User: The target is the xylose import ATP-binding protein XylG from the Terrabacteria group, possibly a single domain of it: MNINVRAGEVVGLAGLVGAGRTELAMSVFGQAYGDAITGKTFIGGTEVDISTIPKAIEQGVAYVPEDRKELGLVMIQNIKENTTIAKLKKISNMSVINEHEENVAAEHFRKRLNTKTPTILQKVGNLSGGNQQKVVLSKWLFTDPRVLLLDEPTRGIDVGAKHEIYTIINSLAAQGMACLLISSEMPEIIGMCDRIYVMSEGKITAELSGQTATQEEIMRNILNN

The starting design is a 63-residue minibinder: MTKEEKIQLLKDRFQFLLKRPSESSGGEKTSDSDKRVLMMHAINYIGADELYDDFDELFELLK

Backbone model:
């Protein structure tokens, strides 16, 4: 199975639940999902080793999971602690966290993503779904990624907050981020993506232009040949 | 560093992350899902990526 995502590009991965999209994303993010990875991964034209999560992070790969509670956040901890947890060495000296640097980083991303919270010390479990997703994004942006894998990034988020998430994704791509967007909402895929891969039963069945693709065309490739 | 030494570092870092103060909570029990996220990041912090091969076993041992 071969797909590519270019710097500055938003590429959609469309399909039904169970098509294998999450498994594909997790296989690119350090084999976090159980099966043997086959194939090779290239970033900037250079083959890279992303065989484990730490190696994927070091290579600039980040993964925003579909289930932010189970995979994305420590729900009982605060925004500050969640924002920096994916790369604690960045704000640590000899295994001791520099609290000032932690505060600066967390406030930086709170402001950058416009996370609505009374303080960065607010427990993440108390935030709205949209603001929780901004904390997940902050966590991964803190690692300085080049490739962002977004697994249903607006699921469970109200309509008003979805627009903010879309704006963030577009801004990241404009800054050179390579974005892979997994969504089962066809209008989201069509409205957001420069190119669209259609996936069915573990296989890529089509590659479509985001400029011309229609919901009917995507569904045809999901359900038939 | 031996695998056993890396497991001890993981235990120490994981316990440190589990015990960090939360301003809004002093008594809530940390869920297994929260603990898994914490352990994932603890492994990443110590740079012991070979421990991911045994993640589920280590989680049951250390949680």
């Amino acid at each position: 199975m071969n797909i590519n995502v270019r710097a500055g590009e938003v590429v959609g991965l469309a399909g039904l639940v169970g098509a294998g999209r999450t498994e594909l994303a997790m296989s690119v993010f350090g084999q976090a999902y159980g099966d043997a990875i086959t194939g090779k991964t290239f970033i900037g034209g250079t083959e890279v080793d992303i065989s484990t999560i730490p190696k994927a992070i070091e290579q600039g790969v980040a993964y925003v999971p579909e289930d932010r509670k189970e995979l994305g956040l420590v729900m009982i901890q605060n925004i500050k602690e969640n924002t920096t947890i994916a790369k604690l060495k960045k704000i640590s000296n000899m295994s001791v966290i520099n609290e000032h640097e932690e505060n600066v980083a967390a406030e930086h991303f709170r402001k950058r993503l416009n996370t609505k919270t009374p303080t960065i010390l607010q427990k993440v479990g108390n935030l709205s779904g949209g603001n929780q997703q901004k904390v997940v994004l902050s966590k991964w942006l803190f690692t300085d990624p080049r490739v962002l894998l977004l697994d249903e990034p607006t699921r469970g988020i109200d309509v008003g907050a979805k627009h903010e998430i879309y704006t963030i994704i577009n801004s990241l791509a404009a800054q050179g981020m390579a974005c892979l967007l997994i969504s089962s909402e066809m209008p989201e895929i069509i409205g957001m993506c420069d190119r669209i891969y259609v996936m069915s039963e573990g296989k890529i069945t089509a590659e479509l232009s985001g400029q011309t693709a229609t919901q009917e065309e995507i569904m045809r490739n999901i359900l038939n040949n | 560093m031996t695998k056993e030494e890396k497991i001890q570092l993981l235990k120490d870092r994981f316990q440190f992350l589990l015990k960090r103060p939360s301003e809004s909570s002093g008594g809530e029990k940390t869920s297994d899902s929260d603990k898994r996220v914490l352990m994932m990041h603890a492994i990443n912090y110590i740079g012991a990526d070979e421990l991911y091969d045994d993640f589920d076993e280590l989680f049951e041992l250390l949680k």

Where do they meet?

Advisor: The binder's second helix lies along a target loop including Leu71, Val74 and Ile76, and reaches Ile85 and Leu88. Its first helix faces the target's Ile97 and Glu102, and its third faces Ile53 and Pro54. Every structure and binding outcome here comes from computation, with nothing measured. Each design is compared with the reference, the best so far, and all mutations are in the binder.

User: What happens with L17S, V37R and G47D?

Advisor: Together they are predicted to impair binding, and no reliable pose emerges. Originally, Val37 rests against the target's Leu71, Leu73 and Val74, Leu17 makes a backbone hydrogen bond to target Gln77, and Gly47 has no stable contact. A long, charged arginine may suit that hydrophobic patch poorly, but no mutation is isolated.

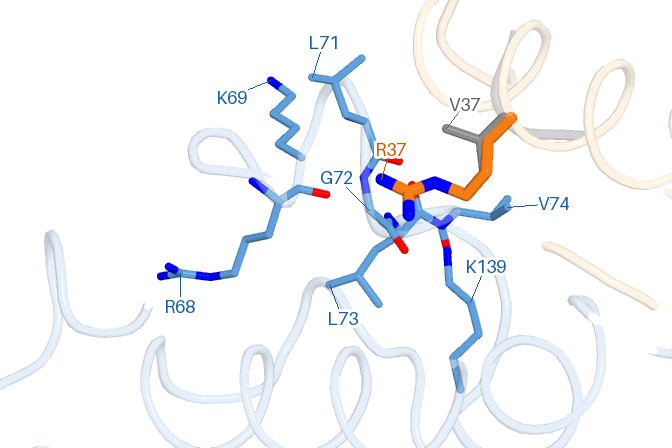
V37R overlaid on the earlier pose near target Leu71, Leu73 and Val74, with the old side chain gray, the new orange and target residues blue. Dashes in these pictures mark polar contacts in a single prediction; the text goes by what most predictions agree on, which may be fewer bonds.

User: And M40F, in the second helix?

Advisor: It is predicted to improve binding and becomes the reference. Methionine only grazes the target's Leu71, whereas phenylalanine packs against Phe29, Ile53 and Leu71. The broad ring probably fills this hydrophobic surface better.

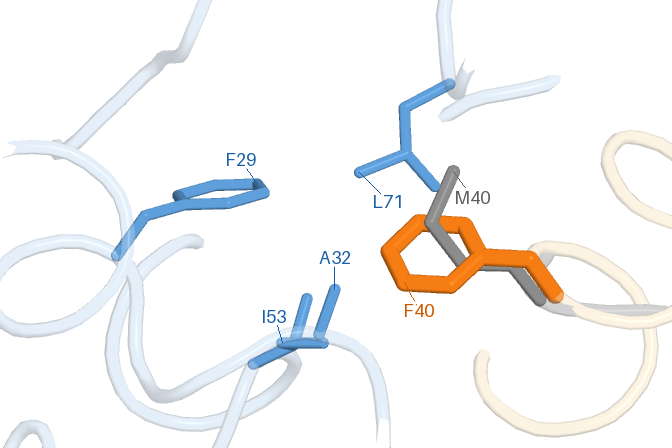
M40F with target Phe29, Ile53 and Leu71.

User: What about D34T, R36M and N44Q?

Advisor: These are predicted to impair binding severely, leaving no dependable pose. In the reference, Asp34 hydrogen-bonds to the target backbone at Met75 and Ile76, Asn44 does so at Ala86, and Arg36 brushes target Tyr33. Threonine may be too short to replace the aspartate, though any of the three could contribute.

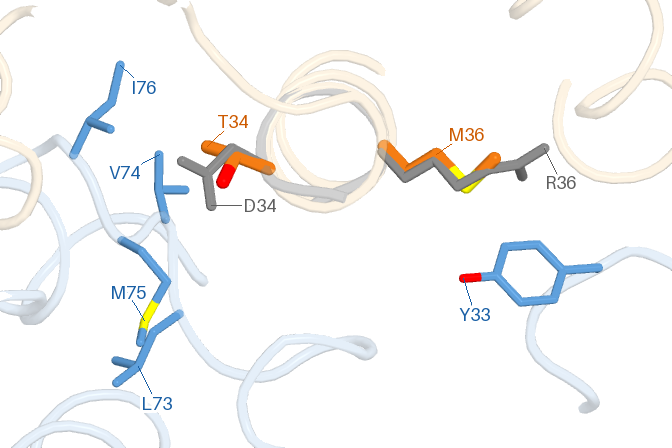
D34T and R36M overlaid on the earlier pose, with target Tyr33, Met75 and Ile76.

User: How does E23V fare?

Advisor: Predicted binding is essentially unchanged, so the reference stays. Glutamate skims the target's Asn78 and Leu121, and valine skims Ile76. Neither seems engaged enough to matter.

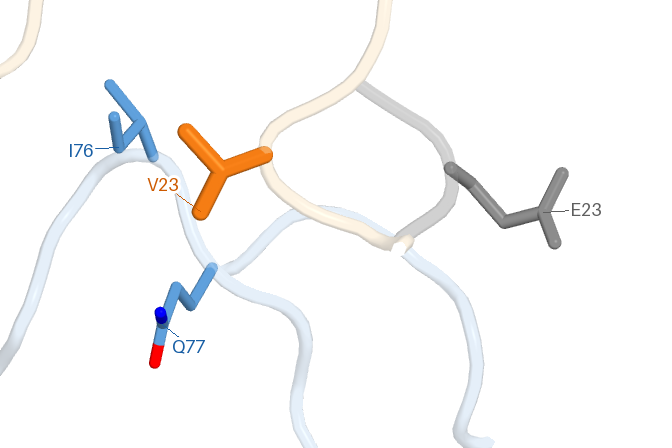
E23V near target Ile76 and Gln77, with the old binder overlaid on the new pose.

User: And D49S, in the third helix?

Advisor: It is predicted to make no real difference to binding and is not kept. Both residues lean on target Pro54, which suggests that this contact needs no charge.

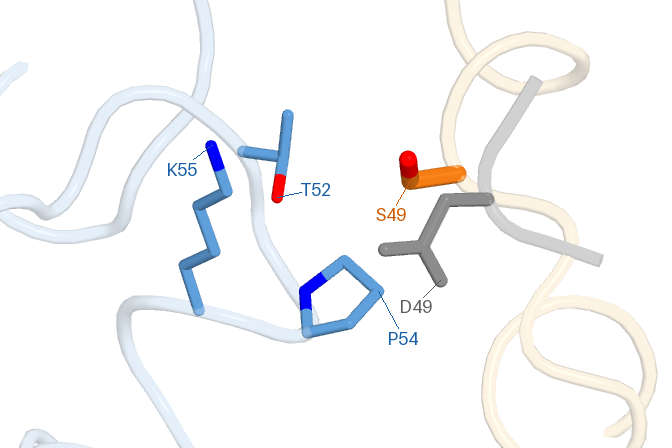
D49S with target Thr52, Pro54 and Lys55.

User: What do F16K, E23Q and D34E do?

Advisor: The combination is predicted to impair binding. Lys16 loses phenylalanine's packing against target Ile97, Gln23 settles against target Leu121, and Glu34 keeps the hydrogen bonds to the target backbone. The lost hydrophobic contact is a plausible cause, although the effects cannot be separated.

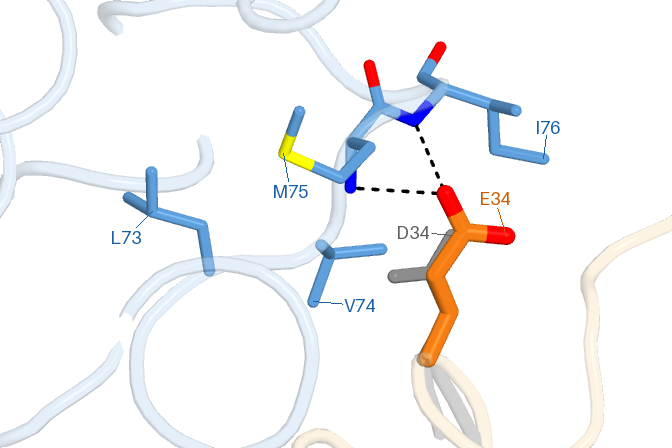
D34E with target Val74, Met75 and Ile76.

User: What about N44L?

Advisor: This mutation is predicted to improve binding, giving a new reference. Asparagine touches target Pro54 and hydrogen-bonds to the Ala86 backbone. Leucine gives up that bond but packs against Pro54, Ile57 and Ala86. In these nonpolar surroundings, the extra packing appears to be worth more.

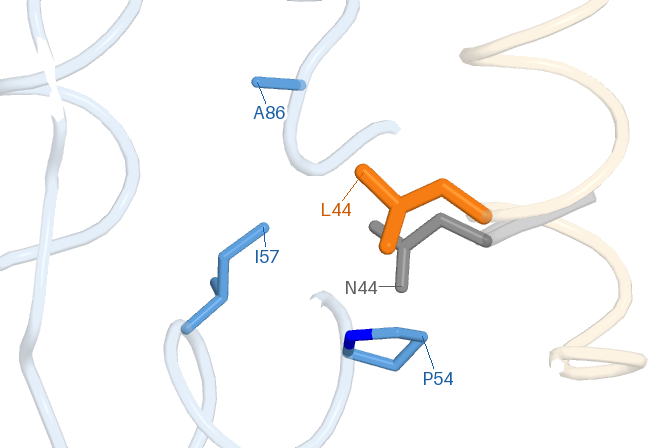
N44L with target Pro54, Ile57 and Ala86.

User: And D12N, M39F and F40M?

Advisor: They are predicted to impair binding sharply. Positions 12 and 39 have no lasting target contact before or after. Met40 keeps the target's Ile53 but loses Glu70 and Leu71, and binder Arg36 loses its salt bridge to Glu70. The earlier M40F result makes the missing ring the likeliest cause, though the other mutations may add to it.

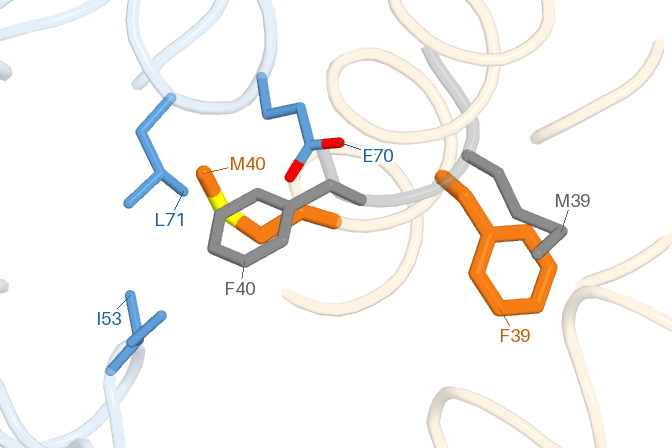
F40M and M39F with target Ile53, Glu70 and Leu71.

User: How about P21A, in the first helix?

Advisor: Alanine here is predicted to improve binding and joins the reference. Proline hardly reaches target Glu81, while alanine packs against Gln77. Binder Arg20 and Ser24 gain contacts with Glu81, and Ser25 with Ile76, though Leu17 loses its hydrogen bond to Gln77. Proline disrupts helical hydrogen bonding, so replacing it may let this stretch sit closer.

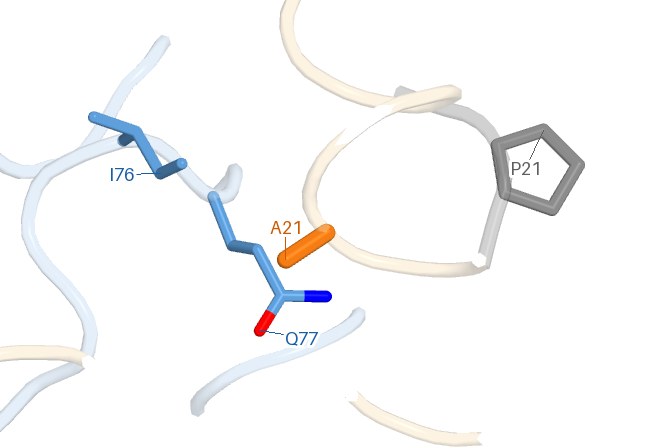
P21A near target Ile76 and Gln77, with the old binder overlaid on the new pose.

User: What does L38T do?

Advisor: It is predicted to impair binding. Leucine packs against target Val74, which the shorter, more polar threonine scarcely reaches. New contacts from binder Ala21 and Ser24 apparently fail to compensate.

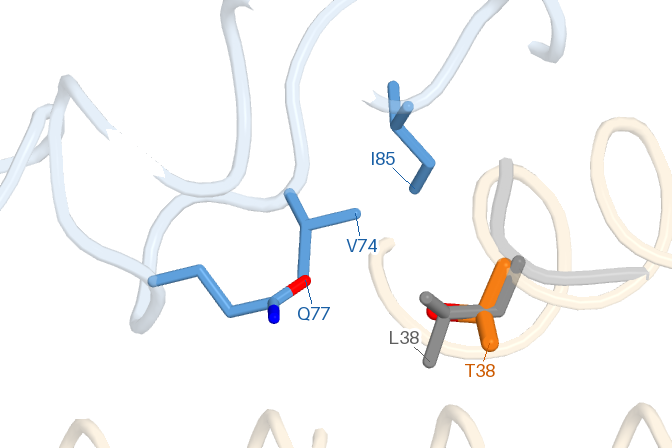
L38T with target Val74, Gln77 and Ile85.

User: And T30I, in the loop before the second helix?

Advisor: Binding is predicted to stay about level, so threonine remains. Either side chain rests on target Ile76, and the added hydrophobicity brings no new partner.

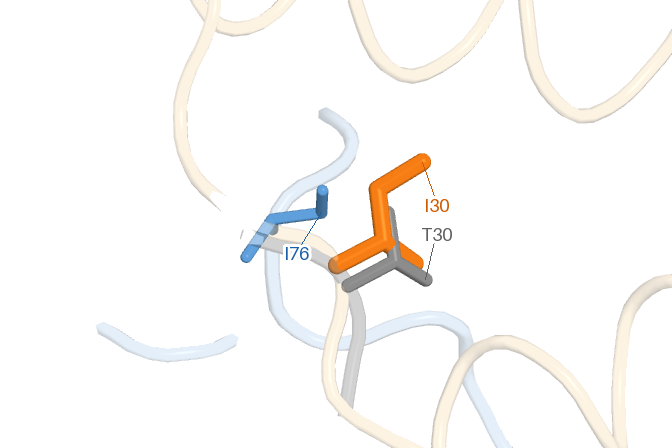
T30I with target Ile76.

User: What about R20Y?

Advisor: Tyrosine is predicted to impair binding greatly. Both residues pack against the target's Glu81 and Ile97, but arginine's salt bridge to Glu102 becomes a hydrogen bond. With two glutamates nearby, the positive charge probably matters.

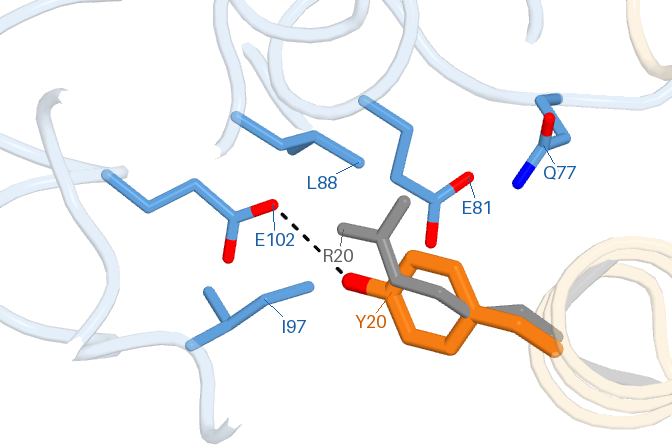
R20Y with target Glu81, Ile97 and Glu102.

User: How do R13Q, D49L and F55R fare?

Advisor: As a set they are predicted to improve binding, and all enter the reference. Position 13 only trades a glancing contact with target Ser95 for one with Leu88. Leu49 gives up aspartate's hydrogen bond to target Thr52 and lies along Pro54, Lys55 and Glu58. Binder Arg55 turns phenylalanine's packing on target Glu70 into a salt bridge, while Arg36 loses its own. Binder Phe40 also gains contact with Pro54 and Ile57. Better packing and charge pairing may both help, but no mutation can be credited alone.

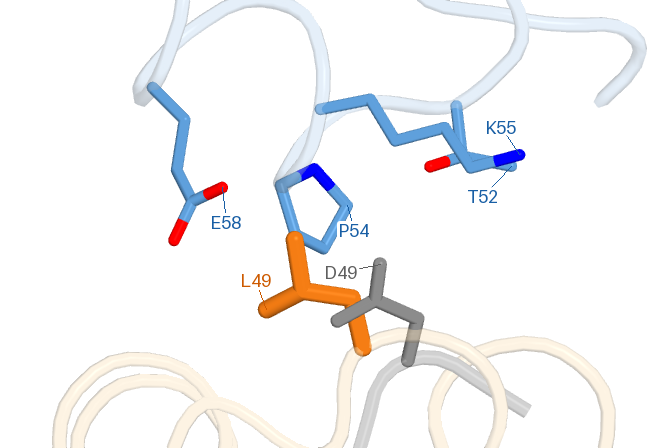
D49L with target Thr52, Pro54, Lys55 and Glu58.

User: And F40N?

Advisor: It is predicted to impair binding heavily, with no convincing pose. The reference's phenylalanine spans the target's Ile53, Pro54, Ile57, Glu70 and Leu71. A small, polar asparagine presumably cannot cover that largely hydrophobic surface.

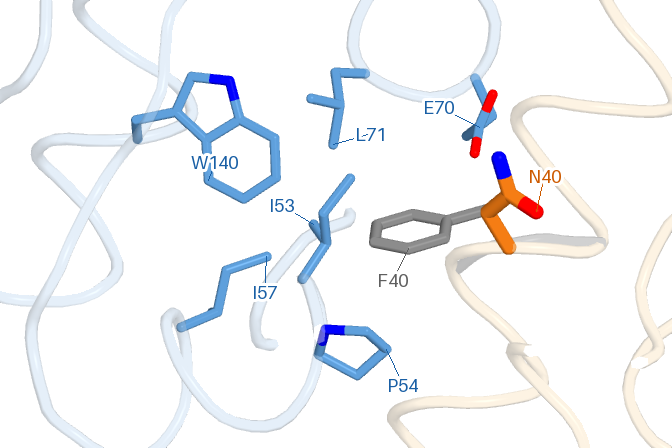
F40N overlaid on the earlier pose, with target Ile53, Pro54, Ile57, Glu70 and Leu71.

User: What happens with L38I?

Advisor: Isoleucine is predicted to impair binding. Like leucine, it packs against target Val74, so that contact does not explain the result. Elsewhere, binder Val37 loses Gly72 and Leu49 loses Glu58. Isoleucine and threonine both branch close to the backbone, a shape that may fit this helical position poorly.

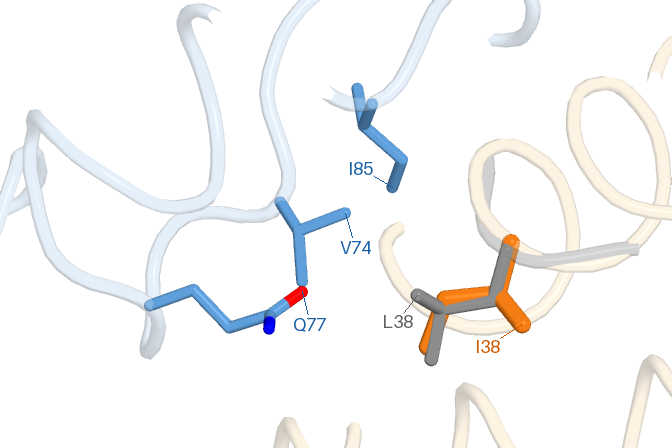
L38I with target Val74, Gln77 and Ile85.

User: What about Y52G?

Advisor: This is predicted to impair binding substantially. The binder's tyrosine packs against the target's Ile53 and Pro54 and hydrogen-bonds to Glu70, while glycine holds no contact. Binder Phe40 also slips off Pro54 and Ile57. The tyrosine may brace that ring, and glycine may loosen the third helix.

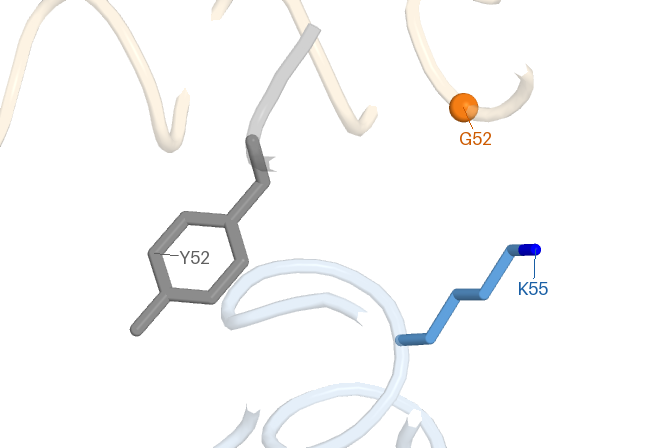
Y52G near target Lys55, with the old binder overlaid on the new pose.

User: And R20Y on the current reference?

Advisor: Here it is predicted to impair binding too, though by less than before. Packing on the target's Glu81 and Ile97 survives, and the Glu102 salt bridge again becomes a hydrogen bond, supporting a role for the charge.

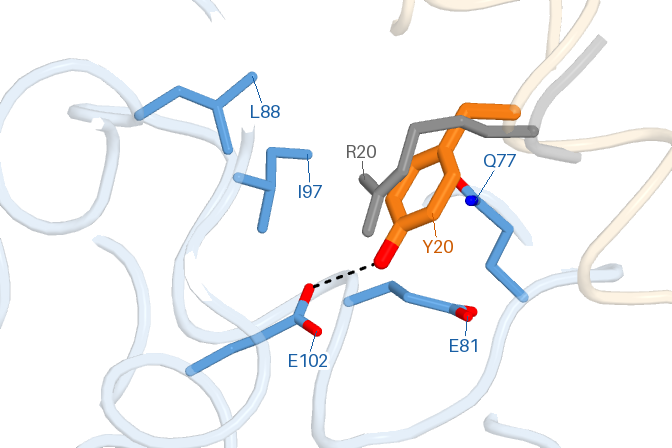
R20Y on the later reference, with target Glu81, Ile97 and Glu102.

User: Which design is best overall, and what does this target want?

Advisor: The best carries R13Q, P21A, M40F, N44L, D49L and F55R. It is predicted to bind far better than the start, with a confidently modelled interface: MTKEEKIQLLKDQFQFLLKRASESSGGEKTSDSDKRVLMFHAILYIGALELYDDRDELFELLK

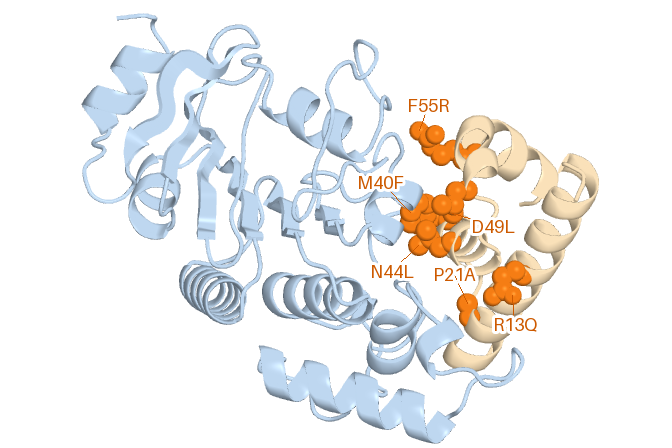
The final complex, with the target pale blue, the binder pale orange and side chains that differ from the start as orange spheres.

The predictions favor hydrophobic coverage of the target's Ile53, Pro54 and Ile57, using an aromatic ring at binder position 40, leucine at 44 and tyrosine at 52. They also favor leucine at 38 against target Val74, arginine at 20 facing target Glu102, and alanine over proline at 21.

Support for the binder's Phe16, Val37, Leu49, Arg55 and a carboxylate at 34 comes only from combined mutations. Its His41 and Tyr45 contact the target around Ile85 and Leu88 but are never varied. Positions 23 and 30 tolerate their single substitutions.

The predictions argue against shrinking the rings at 40 or 52, putting threonine or isoleucine at 38, and trading the charge at 20 for tyrosine.